How a nanobody meets a tryptophan-lined patch on a bacterial protein

A tryptophan on a surface strand is the landmark of this site: a broad, flat, greasy side chain that a binder can cover. A second tryptophan sits in a nearby loop, and around the pair lie tyrosines, exposed backbone and a scatter of charged residues. The target is a YkgJ family cysteine cluster protein from Bacteria, and the binder is a nanobody that reaches it with its three variable loops, CDR1, CDR2 and CDR3. Both the structures and the effects on binding described here are computed, and no experiment has tested them.

The target chain reads: MARMAKRAEKQEDLRFECTECGLCCTRRGKYAHVYLEDAEVDALARFLSLSRRAFLRRFTFVDELGWRQLRFPEQACPFLDQASGRCRVYPARPVQCRTFPFWREMIGPRGWTAEAKSLCEGVGRGRRYSRGEVEALFAQMDEWDGG

The starting nanobody reads: QVQLVESGGGPVEAGGSLRLSCAASGRTKRLLAMAWFRQAPGKEREFLSVLSWRNGSTSIADSVKGRFTMSRDPAKITVYLQMNGLKPEDTAVYYCAAMRRFGISSSDSEGSYGDWGQGTQVTVSS

Predicted structure:
């Protein structure tokens, strides 16, 4: 049974695997800001066996607009293991990090955008994510974004 | 995927006042800030003002400080730009912009804003 080429191209364009490259975890001027809600602060603090107050002091700051962000000392996430490229808090990642690169902004009509490819080595590699899986990831960001 | 609708533009005589409105709808849960920009013919888009959705504080560009003020109605998810003492140099298309989950650049950079309205024309006659 023949399949339309445009459907096959869309499925192949949505491949992803984490290669532990660390690119999404480095601050590049205008690129990486990780915003933390109270629930995400609590989850990270719990994972690290820190009090909320200790976690806030060591790992966060309040920006010029009043929003809480993760600190990026020396332009890298404090939880990036530089030697391995792994995230030390992977199971407790904030929603922003947990859903990356599956953001609506990173996926266009023909698949991964050039920006997505520049931010993540694993875009276009690894297993295929079905439309349903992609939509479930979008729904997580939708709930986080739009309530 | 924040929809932004500007209104309140139009012709006005020099020295006059206008109040622009921008209503936000859609995915507003993570709205970090809303801002006003303008673009005069043949010029680059210019930052005017930003309002933090966290606490309502505002910052105004030096070029319009003292004449323009930004405010909000949080219940309507709407921001306003009050423009007083208008000059012919203020003639431009005025754009509302929303910053959701990325403060990628400074709040006065258009690259920090992912959602934009279609704009409303303000024309100031002498």

Residues are numbered sequentially along each chain. The landmark is target W67, and its loop neighbor is target W144. In the starting model, binder L32 and R54 cover W67, while binder R30 and R101 lie against W144. Binder S52, M99 and S107 gather around target L65, and binder F102 meets target W103. Each variant below changes the parent sequence, meaning the best design so far, and its substitutions carry forward only if predicted binding improves.

After L32S, is the binder predicted to bind the target more or less avidly? Far less avidly, the model suggests. L32, in CDR1, packs on target Y35 and W67, and its backbone hydrogen-bonds to W67. With S32 the model finds no dependable pose. Serine is small and polar, so it probably cannot replace leucine's greasy contact with two aromatic rings. L32 stays.

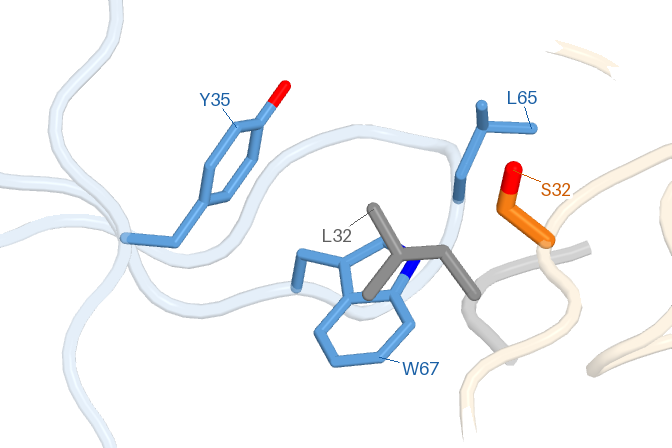
Close-up of L32S near target Y35, L65 and W67, with the old side chain gray, the new one orange and the target's residues blue. The close-ups each come from a single predicted structure, whose polar contacts are dashed; the text goes by what most predictions agree on, which may be fewer bonds.

What happens to binding in the variant that joins R54K in CDR2 to I104T in CDR3? It likely goes up. K54 keeps R54's packing on target G66 and W67. I104 packs on target K30 and has a backbone hydrogen bond to H33, whereas T104 only grazes H33. The contacts don't explain the gain, and the two substitutions can't be separated. Both carry forward into the parent sequence.

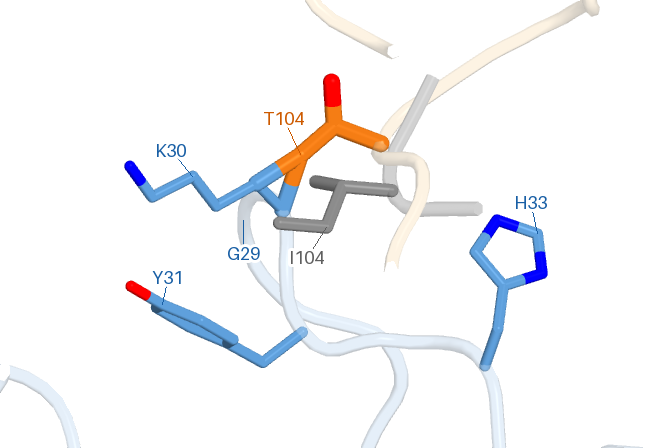
Close-up of I104T with target G29, K30, Y31 and H33.

Say whether F102I raises binding. It doesn't; predicted binding is about flat. In CDR3, F102 packs on target Y31 and W103, and I102 packs on the same two residues. Binder R101 loses its salt bridge with target E105, at little apparent cost. Isoleucine is also hydrophobic, which may be why it serves nearly as well here. The parent sequence keeps F102.

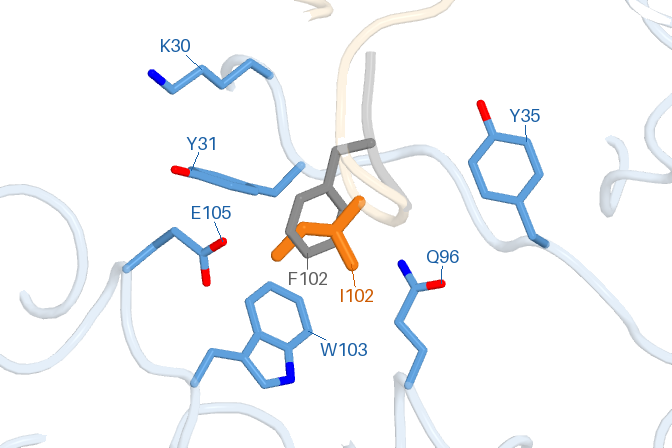
Close-up of F102I with target K30, Y31, Y35, Q96, W103 and E105.

Compare the variant carrying S52G and F102P with the parent sequence: which is predicted to bind the target more tightly? The parent sequence, by a wide margin. S52, in CDR2, packs on target L65 and its side chain hydrogen-bonds to that residue's backbone; F102 packs on Y31 and W103. Neither new residue has a trustworthy pose. Glycine has no side chain to make the serine's hydrogen bond, a likely part of the loss, but the pair leaves the shares unknown.

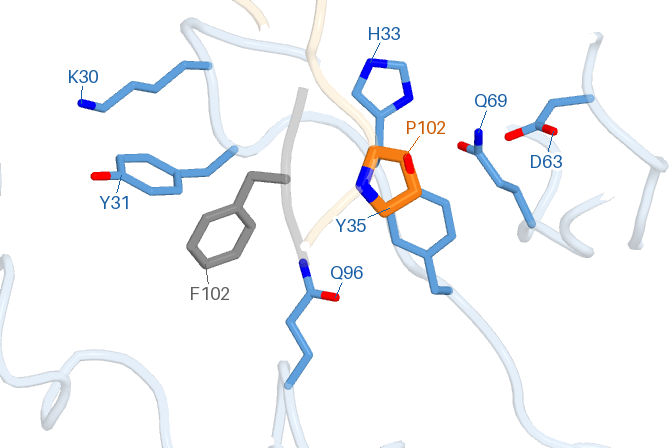
Close-up of F102P, laid onto the earlier design's pose, with target K30, Y31, H33, Y35, D63, Q69 and Q96.

After K29S, R100N, F102P and G114D together, is the binder predicted to bind more or less avidly? Less avidly. In CDR1, K29 hydrogen-bonds to the backbone of target E143 and packs on D145 and G146; S29 holds nothing steadily. In CDR3, N100 loses R100's salt bridge with D145, P102 moves to Y35, M141 and W144, and position 114 has no steady contact either way. The whole pose shifts, and binder R30 loses E37. Two positive charges are gone near acidic residues, which may contribute, though no single substitution can be blamed.

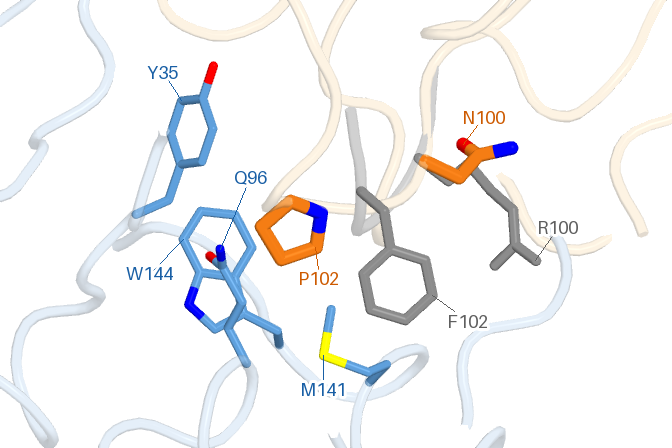
Close-up of F102P and R100N, the old binder laid onto the new pose, with target Y35, Q96, M141 and W144.

What happens to binding when N55H in CDR2 meets S107K in CDR3? It likely goes down. N55 hardly contacts target L65 and G66, while H55 packs on G66 and hydrogen-bonds to its backbone. S107 hydrogen-bonds to target E64 through both side chain and backbone and packs on L65; K107 offers a salt bridge to E64 and packs on L65 and W67. These local gains come with a shifted pose, in which binder A33 leaves L65 and K54 leaves G66. Those losses may outweigh them, but the pair can't be untangled.

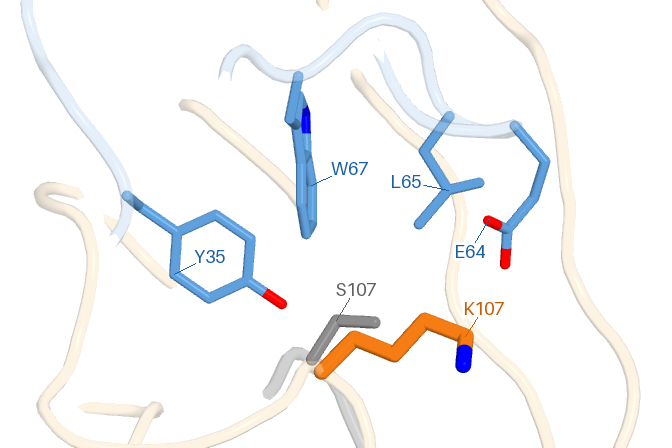
Close-up of S107K, the old binder laid onto the new pose, with target Y35, E64, L65 and W67.

Say whether K29S, R30S, R101S and T104S, made together, raise binding. They don't; they are predicted to lower it severely. R30 has a salt bridge with target E37 and packs on W144, R101 pairs with E105 and D145, and K29 reaches the backbone of E143. T104 merely grazes H33. None of the four serines has a reliable pose. Removing three positive charges from an acidic neighborhood is a plausible cause, without showing which one matters most.

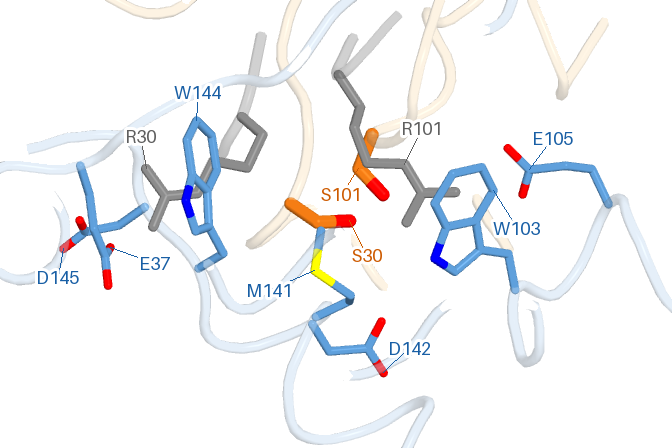
Close-up of R101S and R30S with target E37, W103, E105, M141, D142, W144 and D145.

Compare the S52E variant with the parent sequence: which is predicted to bind more tightly? The parent sequence, and the predicted gap is large. S52 sits against target L65, with its side chain hydrogen-bonded to the backbone there. The model cannot place E52 with confidence. Glutamate is larger and negatively charged, so it probably does not suit a spot that a small, neutral serine fills. This time the substitution stands alone.

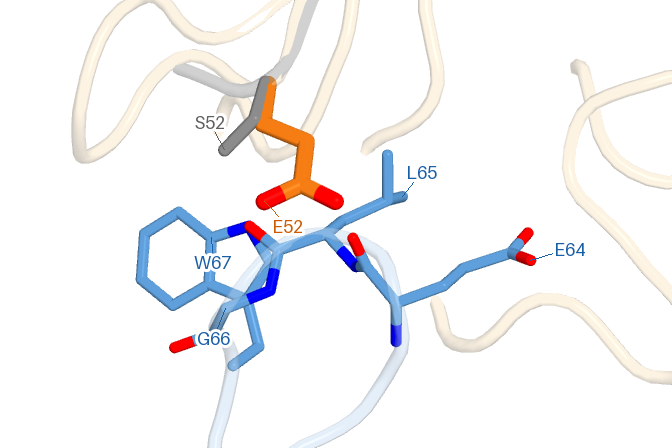
Close-up of S52E, laid onto the earlier design's pose, with target E64, L65, G66 and W67.

After K29R, R30H, R101W and S107R, is the binder predicted to bind more or less avidly? Less avidly, it seems. R29 keeps only its packing on target G146. H30 holds on to E37, W144 and D145, with a hydrogen bond in place of the salt bridge to E37. W101 packs on Q96, W103, M141 and W144 but gives up the salt bridges with E105 and D145, and R107 keeps E64 while losing L65. The lost charge pairs may hurt, but four substitutions hide the balance.

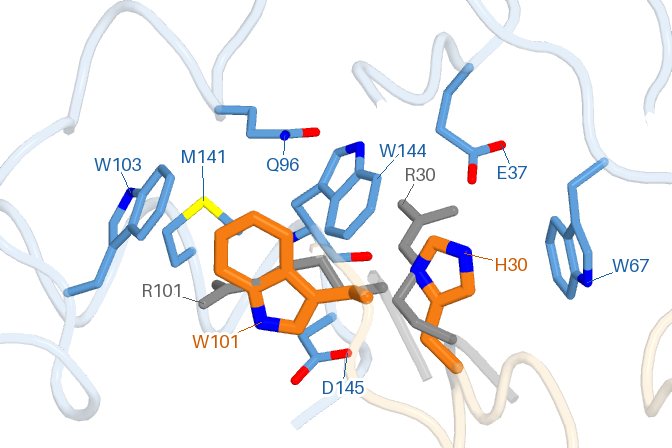
Close-up of R101W and R30H with target E37, W67, Q96, W103, M141, W144 and D145.

What happens to binding in the S107M variant? It likely goes down. S107 hydrogen-bonds to target E64 and packs on L65. M107 packs on both residues but makes neither hydrogen bond. Methionine's side chain is nonpolar, so it probably can't satisfy the charged glutamate as serine does.

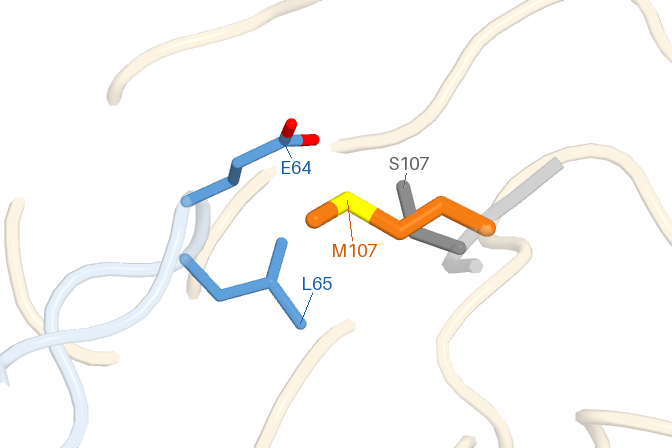
Close-up of S107M with target E64 and L65.

Say whether L32V raises binding. It doesn't; it is predicted to lower it. V32 keeps the backbone hydrogen bond to target W67 and still packs on that ring, but it loses Y35. Binder A33 also leaves L65, and S107 loses its backbone hydrogen bond to E64. Valine is hydrophobic but smaller than leucine, so it likely covers less of the aromatic surface.

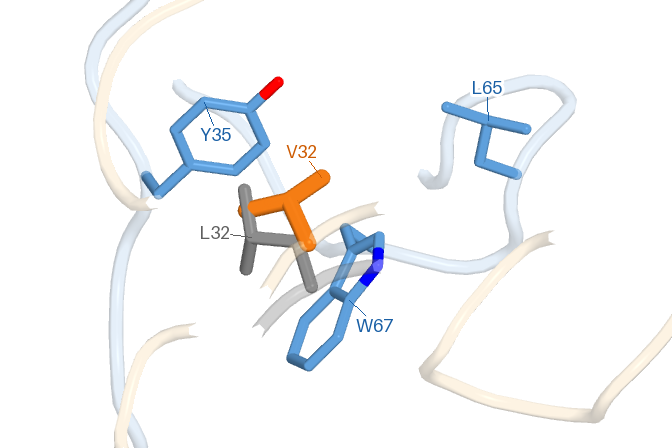
Close-up of L32V with target Y35, L65 and W67.

Compare the R30P variant with the parent sequence: which is predicted to bind more tightly? The R30P variant. That is surprising, because R30 has a salt bridge with target E37, packs on W144 and D145, and hydrogen-bonds to W144's backbone, while P30 only packs on W144. R100 and R101 lose salt bridges too. In return, L32 also packs on W144, R27 packs on R104, and K54 hydrogen-bonds to G146's backbone. These new contacts may compensate, though a list of contacts alone doesn't settle it. P30 joins the parent sequence.

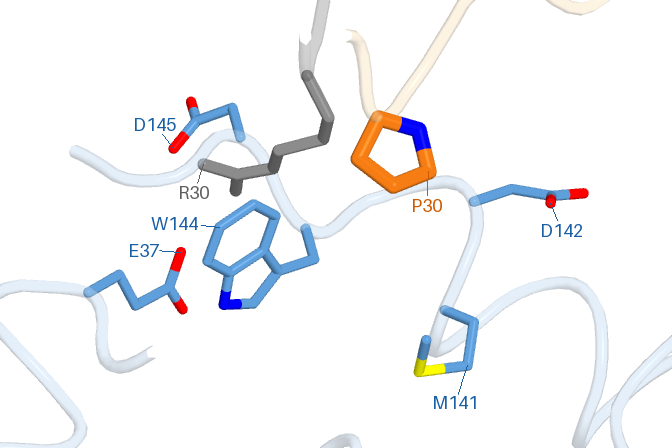
Close-up of R30P with target E37, M141, D142, W144 and D145.

After N55D, is the binder predicted to bind more or less avidly? Less avidly. N55 makes only slight contact with target L65 and G66, and D55 makes none that lasts. So small a change in contacts doesn't account for the drop. N55 remains.

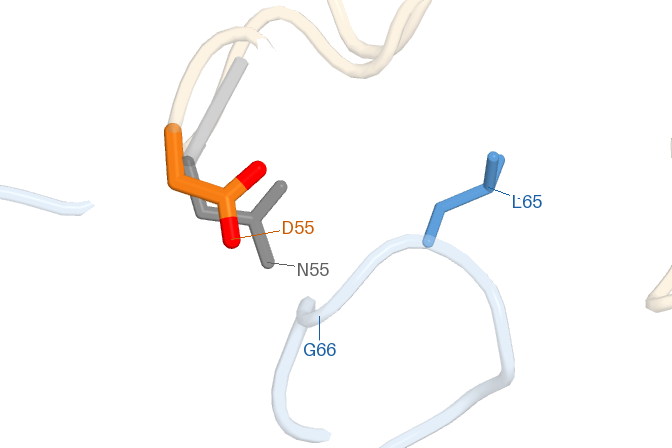
Close-up of N55D with target L65 and G66.

What happens to binding when R27S in CDR1 and T104M in CDR3 are combined? It likely falls sharply. R27 has a salt bridge with target D142 and packs on R104, despite the like charge there; T104 has a backbone hydrogen bond to H33. Neither replacement has a pose to trust. Serine cannot keep the charge pair with D142, a probable contributor, but T104M could matter as well.

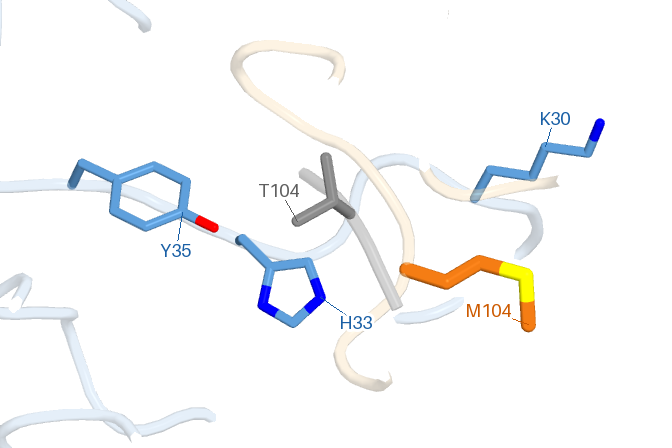
Close-up of T104M with target K30, H33 and Y35.

Say whether E110P raises binding. It doesn't; predicted binding is about flat. Position 110 is in CDR3 but has no steady contact with the target before or after, which fits the lack of effect. The parent sequence keeps E110.

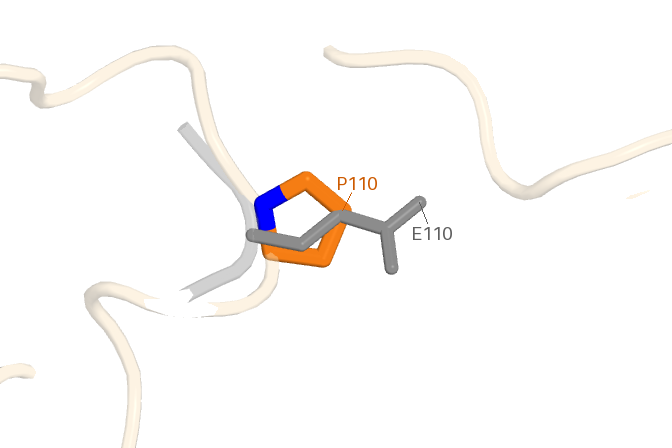
Close-up of E110P, where no target residue is close enough to be drawn.

Compare the variant carrying W53L, R100N, D108T and G114A with the parent sequence: which is predicted to bind more tightly? The variant. Yet its contacts hardly change: W53 and L53 both only brush target W67, N100 just touches E105 where R100 held nothing steadily, and positions 108 and 114 stay clear of the target. The contacts don't explain the gain, and no one substitution can claim it. All four carry forward.

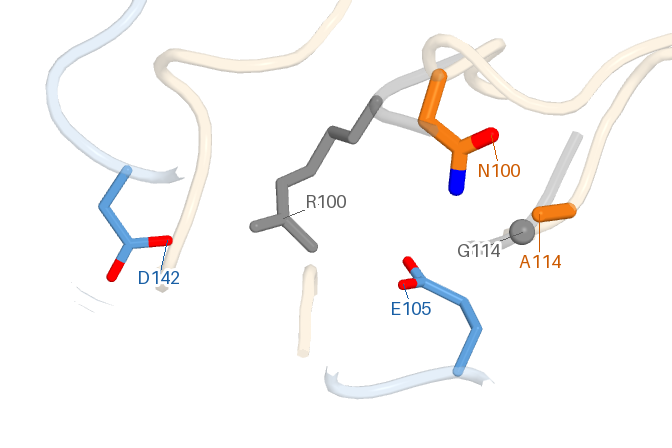
Close-up of R100N and G114A with target E105 and D142.

This last variant is the best design overall, with predicted binding far better than the starting nanobody's. It carries R30P, W53L, R54K, R100N, I104T, D108T and G114A.

The final nanobody reads: QVQLVESGGGPVEAGGSLRLSCAASGRTKPLLAMAWFRQAPGKEREFLSVLSLKNGSTSIADSVKGRFTMSRDPAKITVYLQMNGLKPEDTAVYYCAAMNRFGTSSSTSEGSYADWGQGTQVTVSS

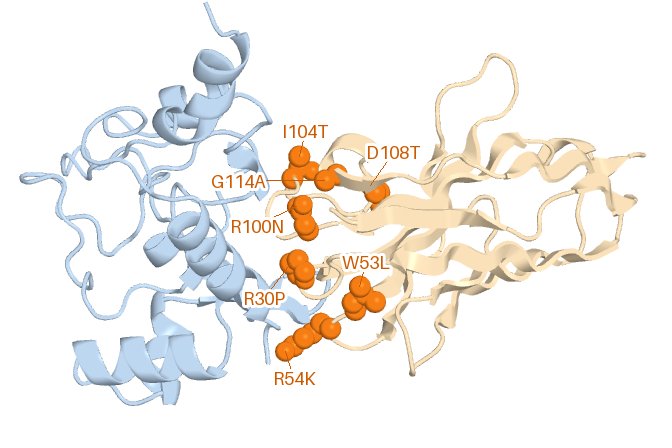
The whole final complex, with the target pale blue, the binder pale orange and the side chains that differ from the start shown as orange spheres.

What does this target want from a binder? The predictions favor a greasy side chain of leucine's size at position 32, against target Y35, W67 and W144: valine is worse and serine much worse. They favor a small, neutral, hydrogen-bonding residue at position 52, beside target L65, where glutamate alone is predicted to do great harm. At position 107, serine's paired hydrogen bonds to target E64 look worth keeping. Methionine alone loses them and predicted binding falls; lysine and arginine appear only in losing combinations, despite their salt bridges.

Position 102 favors a hydrophobic side chain against target Y31 and W103. Phenylalanine and isoleucine look equivalent, while proline appears only in losing groups. Lysine at 54 suits G66, W67 and the backbone of G146, though it arrived alongside I104T. Positive charge at 27, facing target D142, and at 101, near E105 and D145, looks prudent to keep, but both were tested only in combinations. In the final model R101 instead packs on Y35, M141 and W144 and hydrogen-bonds to the backbone of M141.

Not every salt bridge is worth defending: proline at 30 is predicted to beat arginine despite losing one. Nor is a position with little contact always free to change, since N55D is predicted to hurt while E110P does almost nothing. The course the predictions favor is to hold L32, S52 and S107, avoid adding negative charge at 52 or 55, and test the grouped substitutions one at a time.